Single replacements in a minibinder against a phycobilisome protein

Our target was a phycobilisome protein from Bacillales, or possibly one domain of it: MKQAGTYERLIDRVTQLIYEADPSLMDRYGEKGVQKCKDDNAHHMRHLETALELGDSRVFSDYAVWLNGILNTYGMQTRTLTDNFRYLQQSLSTVDELDEPTKRAFGQYLTDAINRLEADQD

We began with this 92-residue minibinder: SNPLVESFAPQQRRVVQYLVESGSSAARSVRLLLEVLQSNFDIAVNFAEAAAEASPDGAEEEAARIIEQQRDILEKQEARLLAVYREKRRRA

In silico complex, binder last:
């Protein structure tokens, strides 16, 4: 998978926010953890783009539910993923190449996924 | 061969290849769905490899679980791919 330069700044910003919120991640996982976080967010962006292309929020939210299930198996809390999505939402403004309707659509897909993940925790 | 394409039934596989190669108006949707399926596969492989390194004794059981989880997301995304193909064919 080739990364698109369009999202590089967004992904860097989100990775920074994640590590600022929990500085112990660097001690536990090192630079491999930083790269994995960037790779994961590139996967998030691929699914958001495809959801937009099809006009179907479930492309992203089905992916989110599936991914969270795997992460929970490895001991990661659902909040870790929903926080990642919230950081993406607040950082969408850094992507100058996207028009406002696209940023709004991505924001809604992220909200839908967060709502699904939080509902499943009940 | 592409493992992602090979996960489809033989008849579906030919249709998927045709849509990707044709350059049709549906080609972007098909390409993006295939990239998503590849993304899901890559994620699953990375977790399976990490599990095998961490606990070789449990690797078979872990791989089986990851394969089952992968089927769920693949089935949902495959259905979307076939819907794009059916819509294209109906309009032709």
């Amino acid at each position: 998978m080739k990364q698109a330069g369009t999202y590089e700044r967004l992904i860097d910003r989100v990775t920074q926010l994640i590590y600022e919120a929990d500085p112990s991640l660097m001690d536990r996982y090192g630079e491999k953890g930083v790269q994995k976080c960037k790779d994961d967010n590139a996967h998030h962006m691929r699914h958001l783009e495809t959801a937009l292309e099809l006009g179907d929020s479930r492309v992203f939210s089905d992916y989110a539910v599936w991914l969270n299930g795997i992460l929970n198996t490895y001991g990661m809390q659902t909040r870790t993923l929903t926080d990642n999505f919230r950081y993406l939402q607040q950082s969408l403004s850094t992507v100058d190449e996207l028009d406002e309707p696209t940023k709004r659509a991505f924001g809604q897909y992220l909200t839908d996924a967060i709502n699904r993940l939080e509902a499943d925790q009940d | 061969s592409n493992p992602l394409v090979e996960s489809f039934a033989p008849q579906q596989r030919r249709v998927v290849q045709y849509l990707v190669e044709s350059g049709s108006s549906a080609a972007r949707s098909v390409r993006l769905l295939l990239e998503v399926l590849q993304s899901n596969f890559d994620i699953a492989v990375n977790f399976a490899e990490a599990a095998a390194e961490a606990s070789p004794d449990g690797a078979e059981e872990e791989a089986a679980r990851i394969i089952e989880q992968q089927r769920d997301i693949l089935e949902k995304q495959e259905a979307r791919l076939l819907a794009v193909y059916r819509e294209k064919r109906r309009r032709a």

Every structure here was modelled, and every verdict on binding was a prediction drawn from those models, not a measurement.

The first mutant, p.Leu33Trp, was built from the starting design, our initial parent. Leu33, in the binder's second helix, rested against the target's Thr50 and Leu54. Toward the target, the mutant was predicted to be the weaker binder. Tryptophan found no steady partner, and the neighbouring binder Leu32 lost a backbone hydrogen bond to Thr50, although the third helix picked up contacts. The indole ring was probably too bulky for this spot, and leucine stayed.

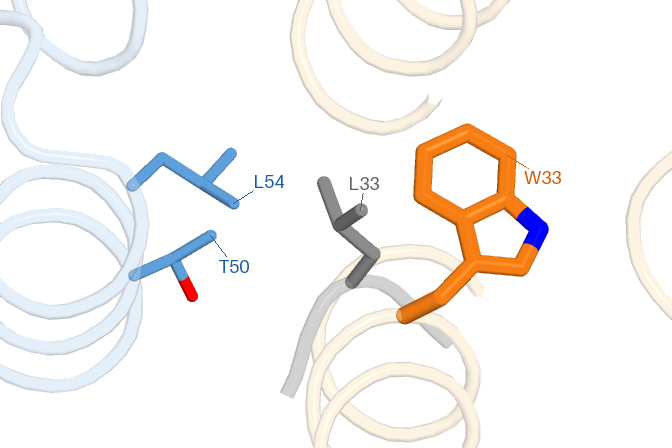
The p.Leu33Trp site, with the old side chain in gray, the new one in orange, and target Thr50 and Leu54 in blue. Throughout, dashed lines are the polar contacts of just the one model drawn; some don't hold up in repeat predictions, and the text doesn't count them.

One turn earlier, p.Ser29Thr changed a serine that lay against target Glu53 and hydrogen-bonded to it. In this binder, the replacement greatly boosted predicted binding, and the mutant became the parent. Yet Thr29 itself held no steady contact. The binder shifted, its Ser39 gaining a hydrogen bond to target His47 while its Leu33 left Thr50 and Leu54. The extra methyl group may have favored a different seating, but the contacts did not readily explain so large a gain.

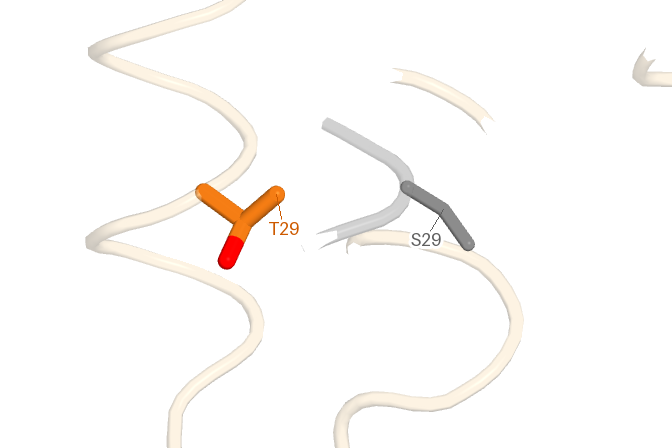
The p.Ser29Thr site, with the old binder laid onto the new pose and no target residue near enough to draw.

Binder Arg31, also in the second helix, had no regular partner on the target. Carrying p.Arg31Lys, the design was expected to be a far weaker binder than the parent. Lysine reached target Met1 and the pose moved, bringing binder Thr29 and Leu33 against target Leu54 but breaking the bond from Ser39 to target His47. Since the positive charge was conserved, the altered seating seemed the likelier cause.

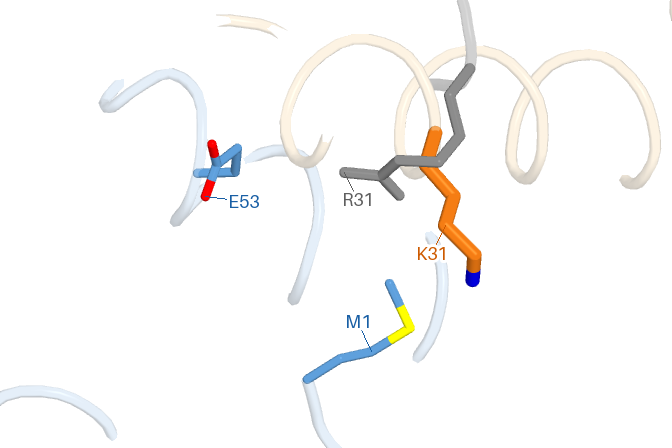
The p.Arg31Lys replacement beside target Met1 and Glu53.

Farther along that helix, p.Asn46Trp replaced an asparagine that only grazed target Lys36. Put simply, the modelled binder stuck to the target much less tightly. Tryptophan did settle against Lys36, but binder Ser39, now pressed against target His43, lost its hydrogen bond to His47. The large ring may have bought a local contact at the expense of the central polar fit.

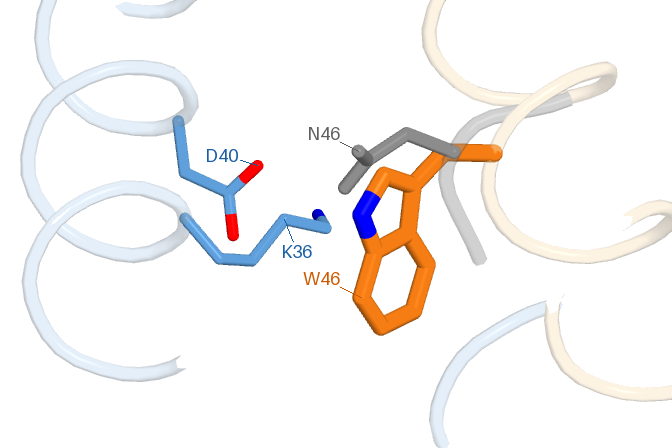
The p.Asn46Trp replacement with target Lys36 and Asp40.

The p.Ser7Ala mutant was built from the same parent, at a first-helix serine with no lasting target contact. It was computed to be by far the weaker binder. Alanine made no steady contact either, while in the binder's third helix Ile66 met target Ile70 and Tyr74, and Leu81 met target Leu54. Alanine normally suits a helix, and these contacts left the loss unexplained.

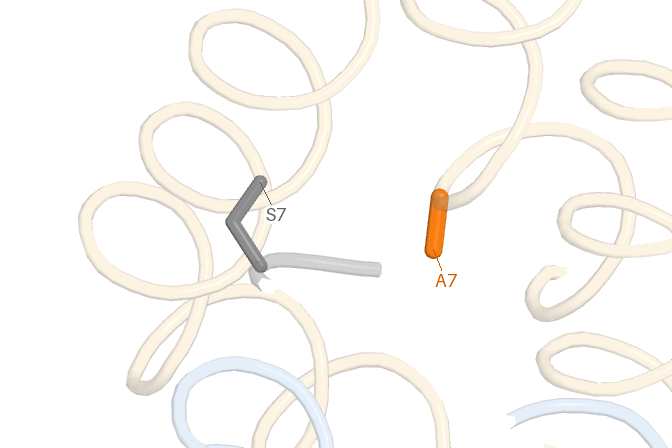
The p.Ser7Ala site, with the old binder superimposed on the new pose and no target residue within range.

With p.Ser39Ala we came to the middle of the second helix, where serine hydrogen-bonded to target His43 and His47 and nestled against the latter. In this binder, the replacement sharply reduced predicted binding. Alanine merely brushed the two histidines. Because alanine is serine without its hydroxyl, this suggested quite directly that the hydrogen bonds to those histidines mattered.

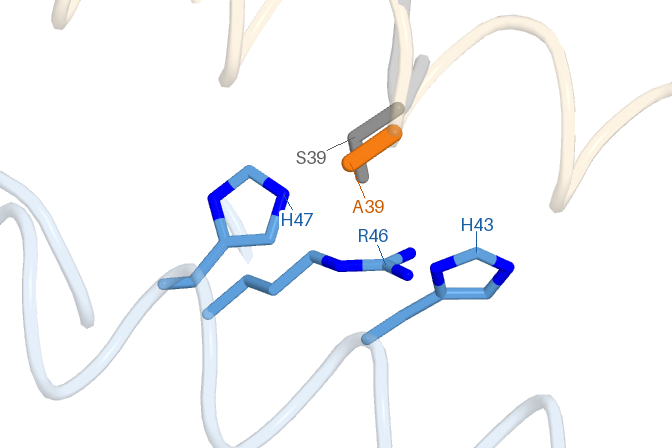
The p.Ser39Ala replacement among target His43, Arg46 and His47.

Binder Ala48, later in that helix, just skimmed target Tyr74. Carrying p.Ala48Val, the design was predicted to bind far more weakly than the parent. Valine had no stable contact, and the binder moved, gaining contacts through Thr29 and Leu33 but losing the Ser39 bond to target His47. A branched side chain, less comfortable in a helix than alanine, may have disturbed the binder's own packing.

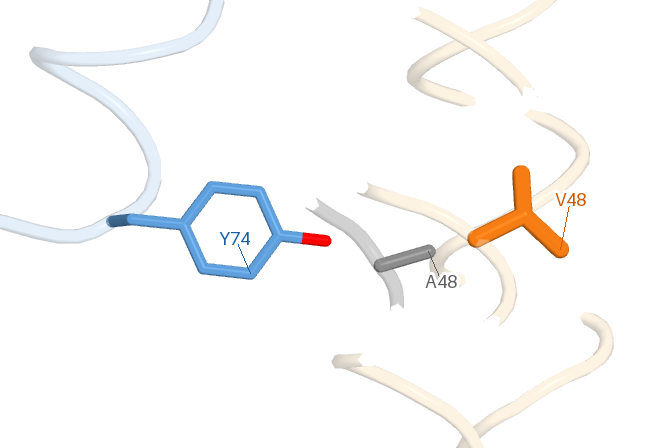
The p.Ala48Val replacement near target Tyr74.

Back at binder position 39, p.Ser39Thr kept the hydroxyl that had bonded to target His43 and His47 and added a methyl group. In short, the binder was expected to hold the target much less tightly. Threonine lay against His43, Arg46 and His47, but in a shifted pose it hydrogen-bonded to target Arg46 instead. Taken with the alanine result, this implied that the hydroxyl had to be both present and aimed at the histidines.

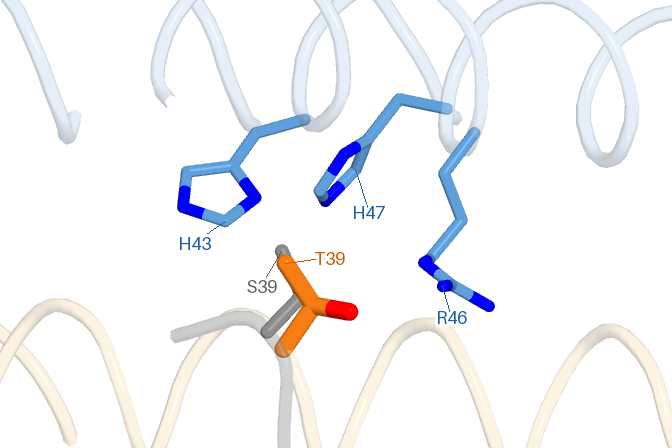
The p.Ser39Thr replacement with target His43, Arg46 and His47.

The p.Glu53Arg mutant, again built from the Thr29 parent, concerned the binder's own Glu53, which sat late in the second helix and formed a salt bridge with target Lys32. Toward the target, it was predicted to be much the weaker binder. Arginine kept no steady contact, and binder Ser39 lost its bond to target His47, despite new third-helix contacts with target Asp62 and Trp66. Reversing the charge probably turned attraction to the lysine into repulsion.

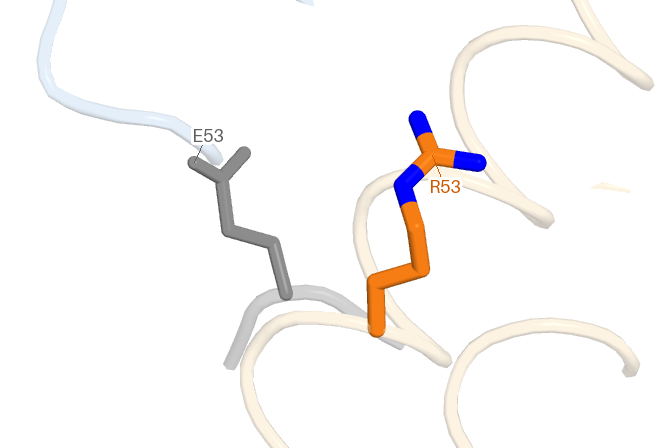
The p.Glu53Arg site, with the old binder overlaid on the new pose and no target residue close enough to show.

Next, p.Glu35Gly removed a second-helix side chain that made only glancing contact with target Arg46. In this binder, the replacement strongly boosted computed binding, and the mutant, still carrying Thr29, became the parent. Glycine also scarcely met Arg46, but the pose changed and the binder's first helix engaged: Pro3 against target Thr73, Leu4 against Ile70, and Ser7 hydrogen-bonded to Trp66. Glycine usually destabilizes helices, but shedding the glutamate's bulk and charge may have allowed this new seating.

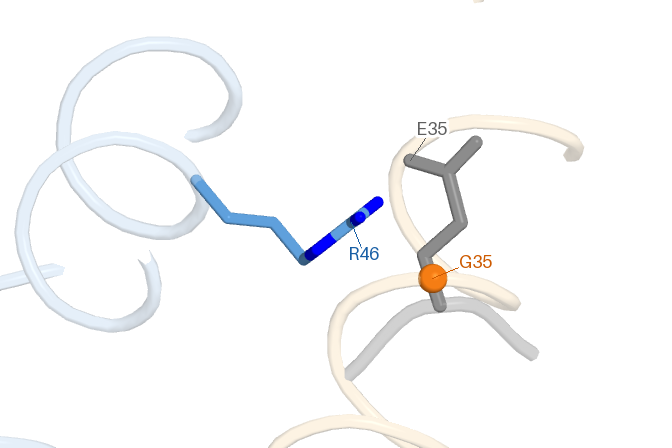
The p.Glu35Gly replacement beside target Arg46.

Binder Phe47, in the second helix, sat in a hydrophobic patch formed by target Ile70, Leu71, Tyr74 and Met76. Carrying p.Phe47Tyr, the design was predicted to be a weaker binder than its new parent. Tyrosine kept that patch and added hydrogen bonds to target Lys36 and Asp40, while binder Thr29 lost a backbone hydrogen bond it had by then formed with target Glu53. Perhaps the new bonds did not repay the cost of stripping water from the hydroxyl.

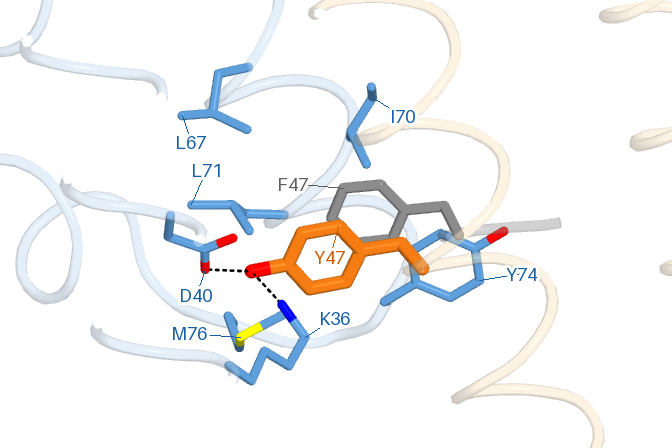
The p.Phe47Tyr replacement with target Lys36, Asp40, Leu67, Ile70, Leu71, Tyr74 and Met76.

Near the start of the second helix, p.Arg28Leu replaced an arginine that lay along target Glu53 and formed a salt bridge with it. Put simply, the modelled binder clung far less tightly. Leucine still touched Glu53 but could not pair with its charge. The first helix also traded contacts, with Ser7 and Gln11 giving up target Trp66 and Ala9 meeting it. The missing salt bridge was the simplest explanation.

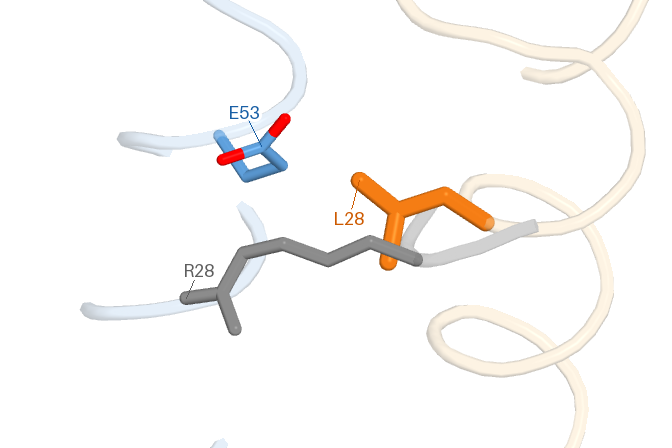
The p.Arg28Leu replacement next to target Glu53.

The p.Leu32Phe mutant was built from the same parent, one turn along, where leucine leaned on target Thr50 and Glu53. It was expected to be a much weaker binder. Phenylalanine kept both partners, reached target Met1 and Glu49, and added a backbone hydrogen bond to Thr50. However, the pose moved, and binder Pro3, Leu4 and Ser7 lost their holds on target Thr73, Ile70 and Trp66. The larger ring may have levered that end of the first helix away.

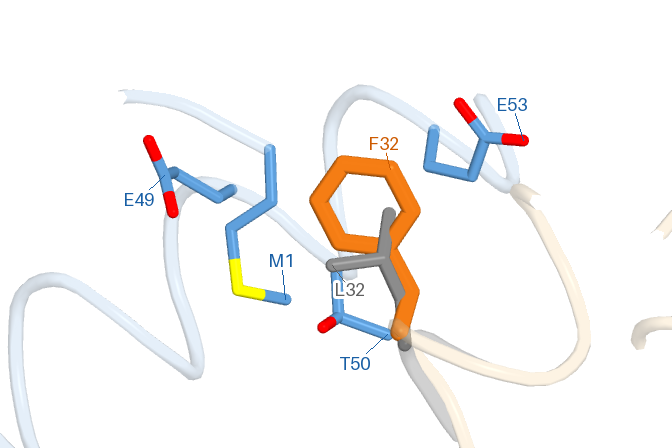
The p.Leu32Phe replacement among target Met1, Glu49, Thr50 and Glu53.

With p.Ser7Val we returned to the first-helix serine, which in this parent hydrogen-bonded to target Trp66. Here the replacement greatly reduced predicted binding. Valine found no steady partner, binder Pro3 and Gln11 left target Thr73 and Trp66, and binder Tyr18 lost its bond to the backbone of target Arg58. Losing the hydroxyl's bond may have contributed, but alanine had also fared badly before that bond existed, so serine perhaps helped to position this helix as well.

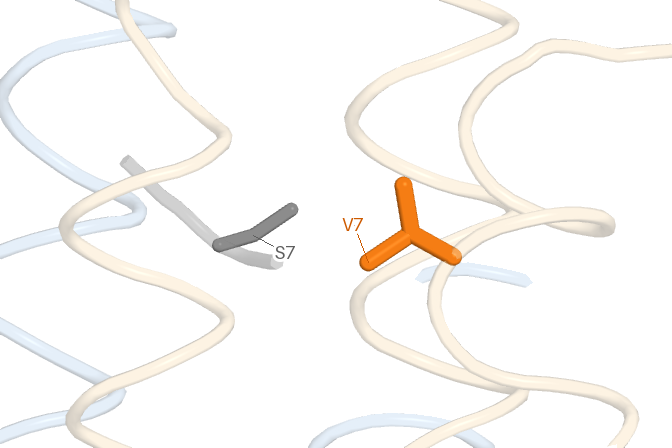
The p.Ser7Val site, with the old binder laid over the new pose and no target residue near enough to appear.

Another mutant, p.Arg28Tyr, put an aromatic ring in place of the binder arginine that paired with target Glu53. Carrying it, the design was computed to be a far weaker binder than the parent. Tyrosine touched Glu53 and hydrogen-bonded to it, but neighbouring Thr29 lost its packing and hydrogen bonds with that glutamate. As with leucine, a neutral side chain apparently could not stand in for the positive charge.

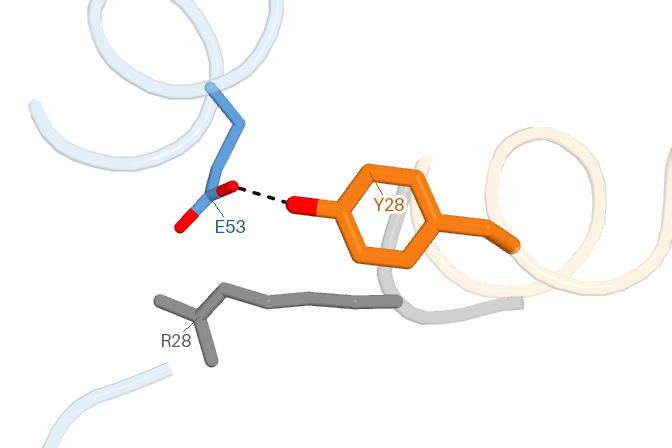
The p.Arg28Tyr replacement with target Glu53.

In the loop between the binder's first two helices, p.Ser22Val changed a serine that lightly brushed target Leu54. In plain terms, the binder was predicted to stick much less tightly. Valine made no lasting contact, and the distant Pro3, Leu4 and Ser7 lost target Thr73, Ile70 and Trp66. A branched, nonpolar residue may have reshaped the loop and so redirected the first helix.

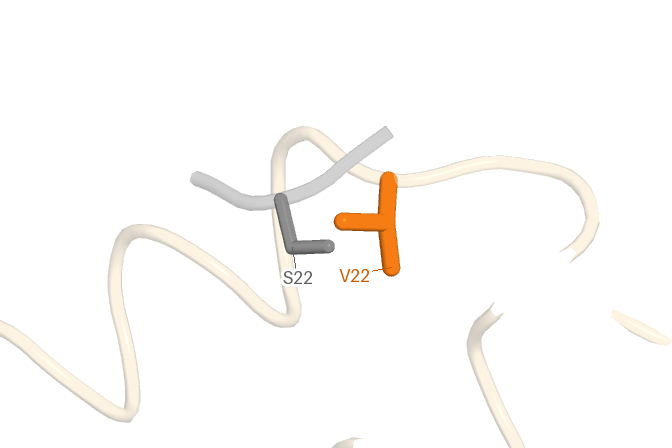
The p.Ser22Val site, with the old binder superimposed on the new pose and no target residue close enough to draw.

The best design overall therefore carried p.Ser29Thr and p.Glu35Gly, had a confidently modelled interface, and was predicted to bind far better than the starting design: SNPLVESFAPQQRRVVQYLVESGSSAARTVRLLLGVLQSNFDIAVNFAEAAAEASPDGAEEEAARIIEQQRDILEKQEARLLAVYREKRRRA

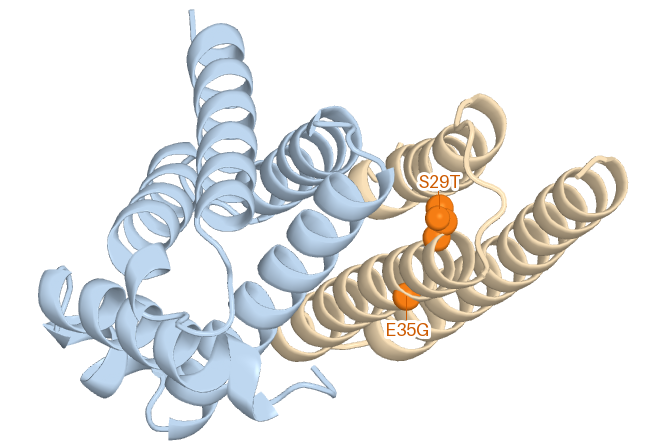
The whole final complex, with the target in pale blue, the binder in pale orange and the changed positions as orange spheres.

So what did this target want from a binder? At the centre, the predictions favored small polar side chains, with binder Ser39 bonding to target His43 and His47, and Asn40 also bonding to His47. Around them they favored a hydrophobic stripe along the second helix: Leu32, Leu33 and Val36 around target Thr50, Ile43 against target Tyr63 and Trp66, and Phe47 in the patch around target Ile70 and Tyr74. Target Glu53 was best served by the positive charge of Arg28, with Thr29 hydrogen-bonding alongside.

The predictions also favored glycine at binder position 35 and an engaged first helix, with serine kept at positions 7 and 22. Along that helix, Pro3 and Leu4 supplied nonpolar contacts, Ser7 and Gln11 met target Trp66, Tyr18 bonded to target Arg58 and Asp62, and Glu21 paired with Arg58. They disfavored aromatic bulk at binder positions 32, 33 and 46, a hydroxyl on the ring at 47, valine at 48, lysine at 31, a neutral residue at 28 and a reversed charge at 53. Above all, they argued against adding a local contact at the cost of the histidine bonds or the seating of the first helix.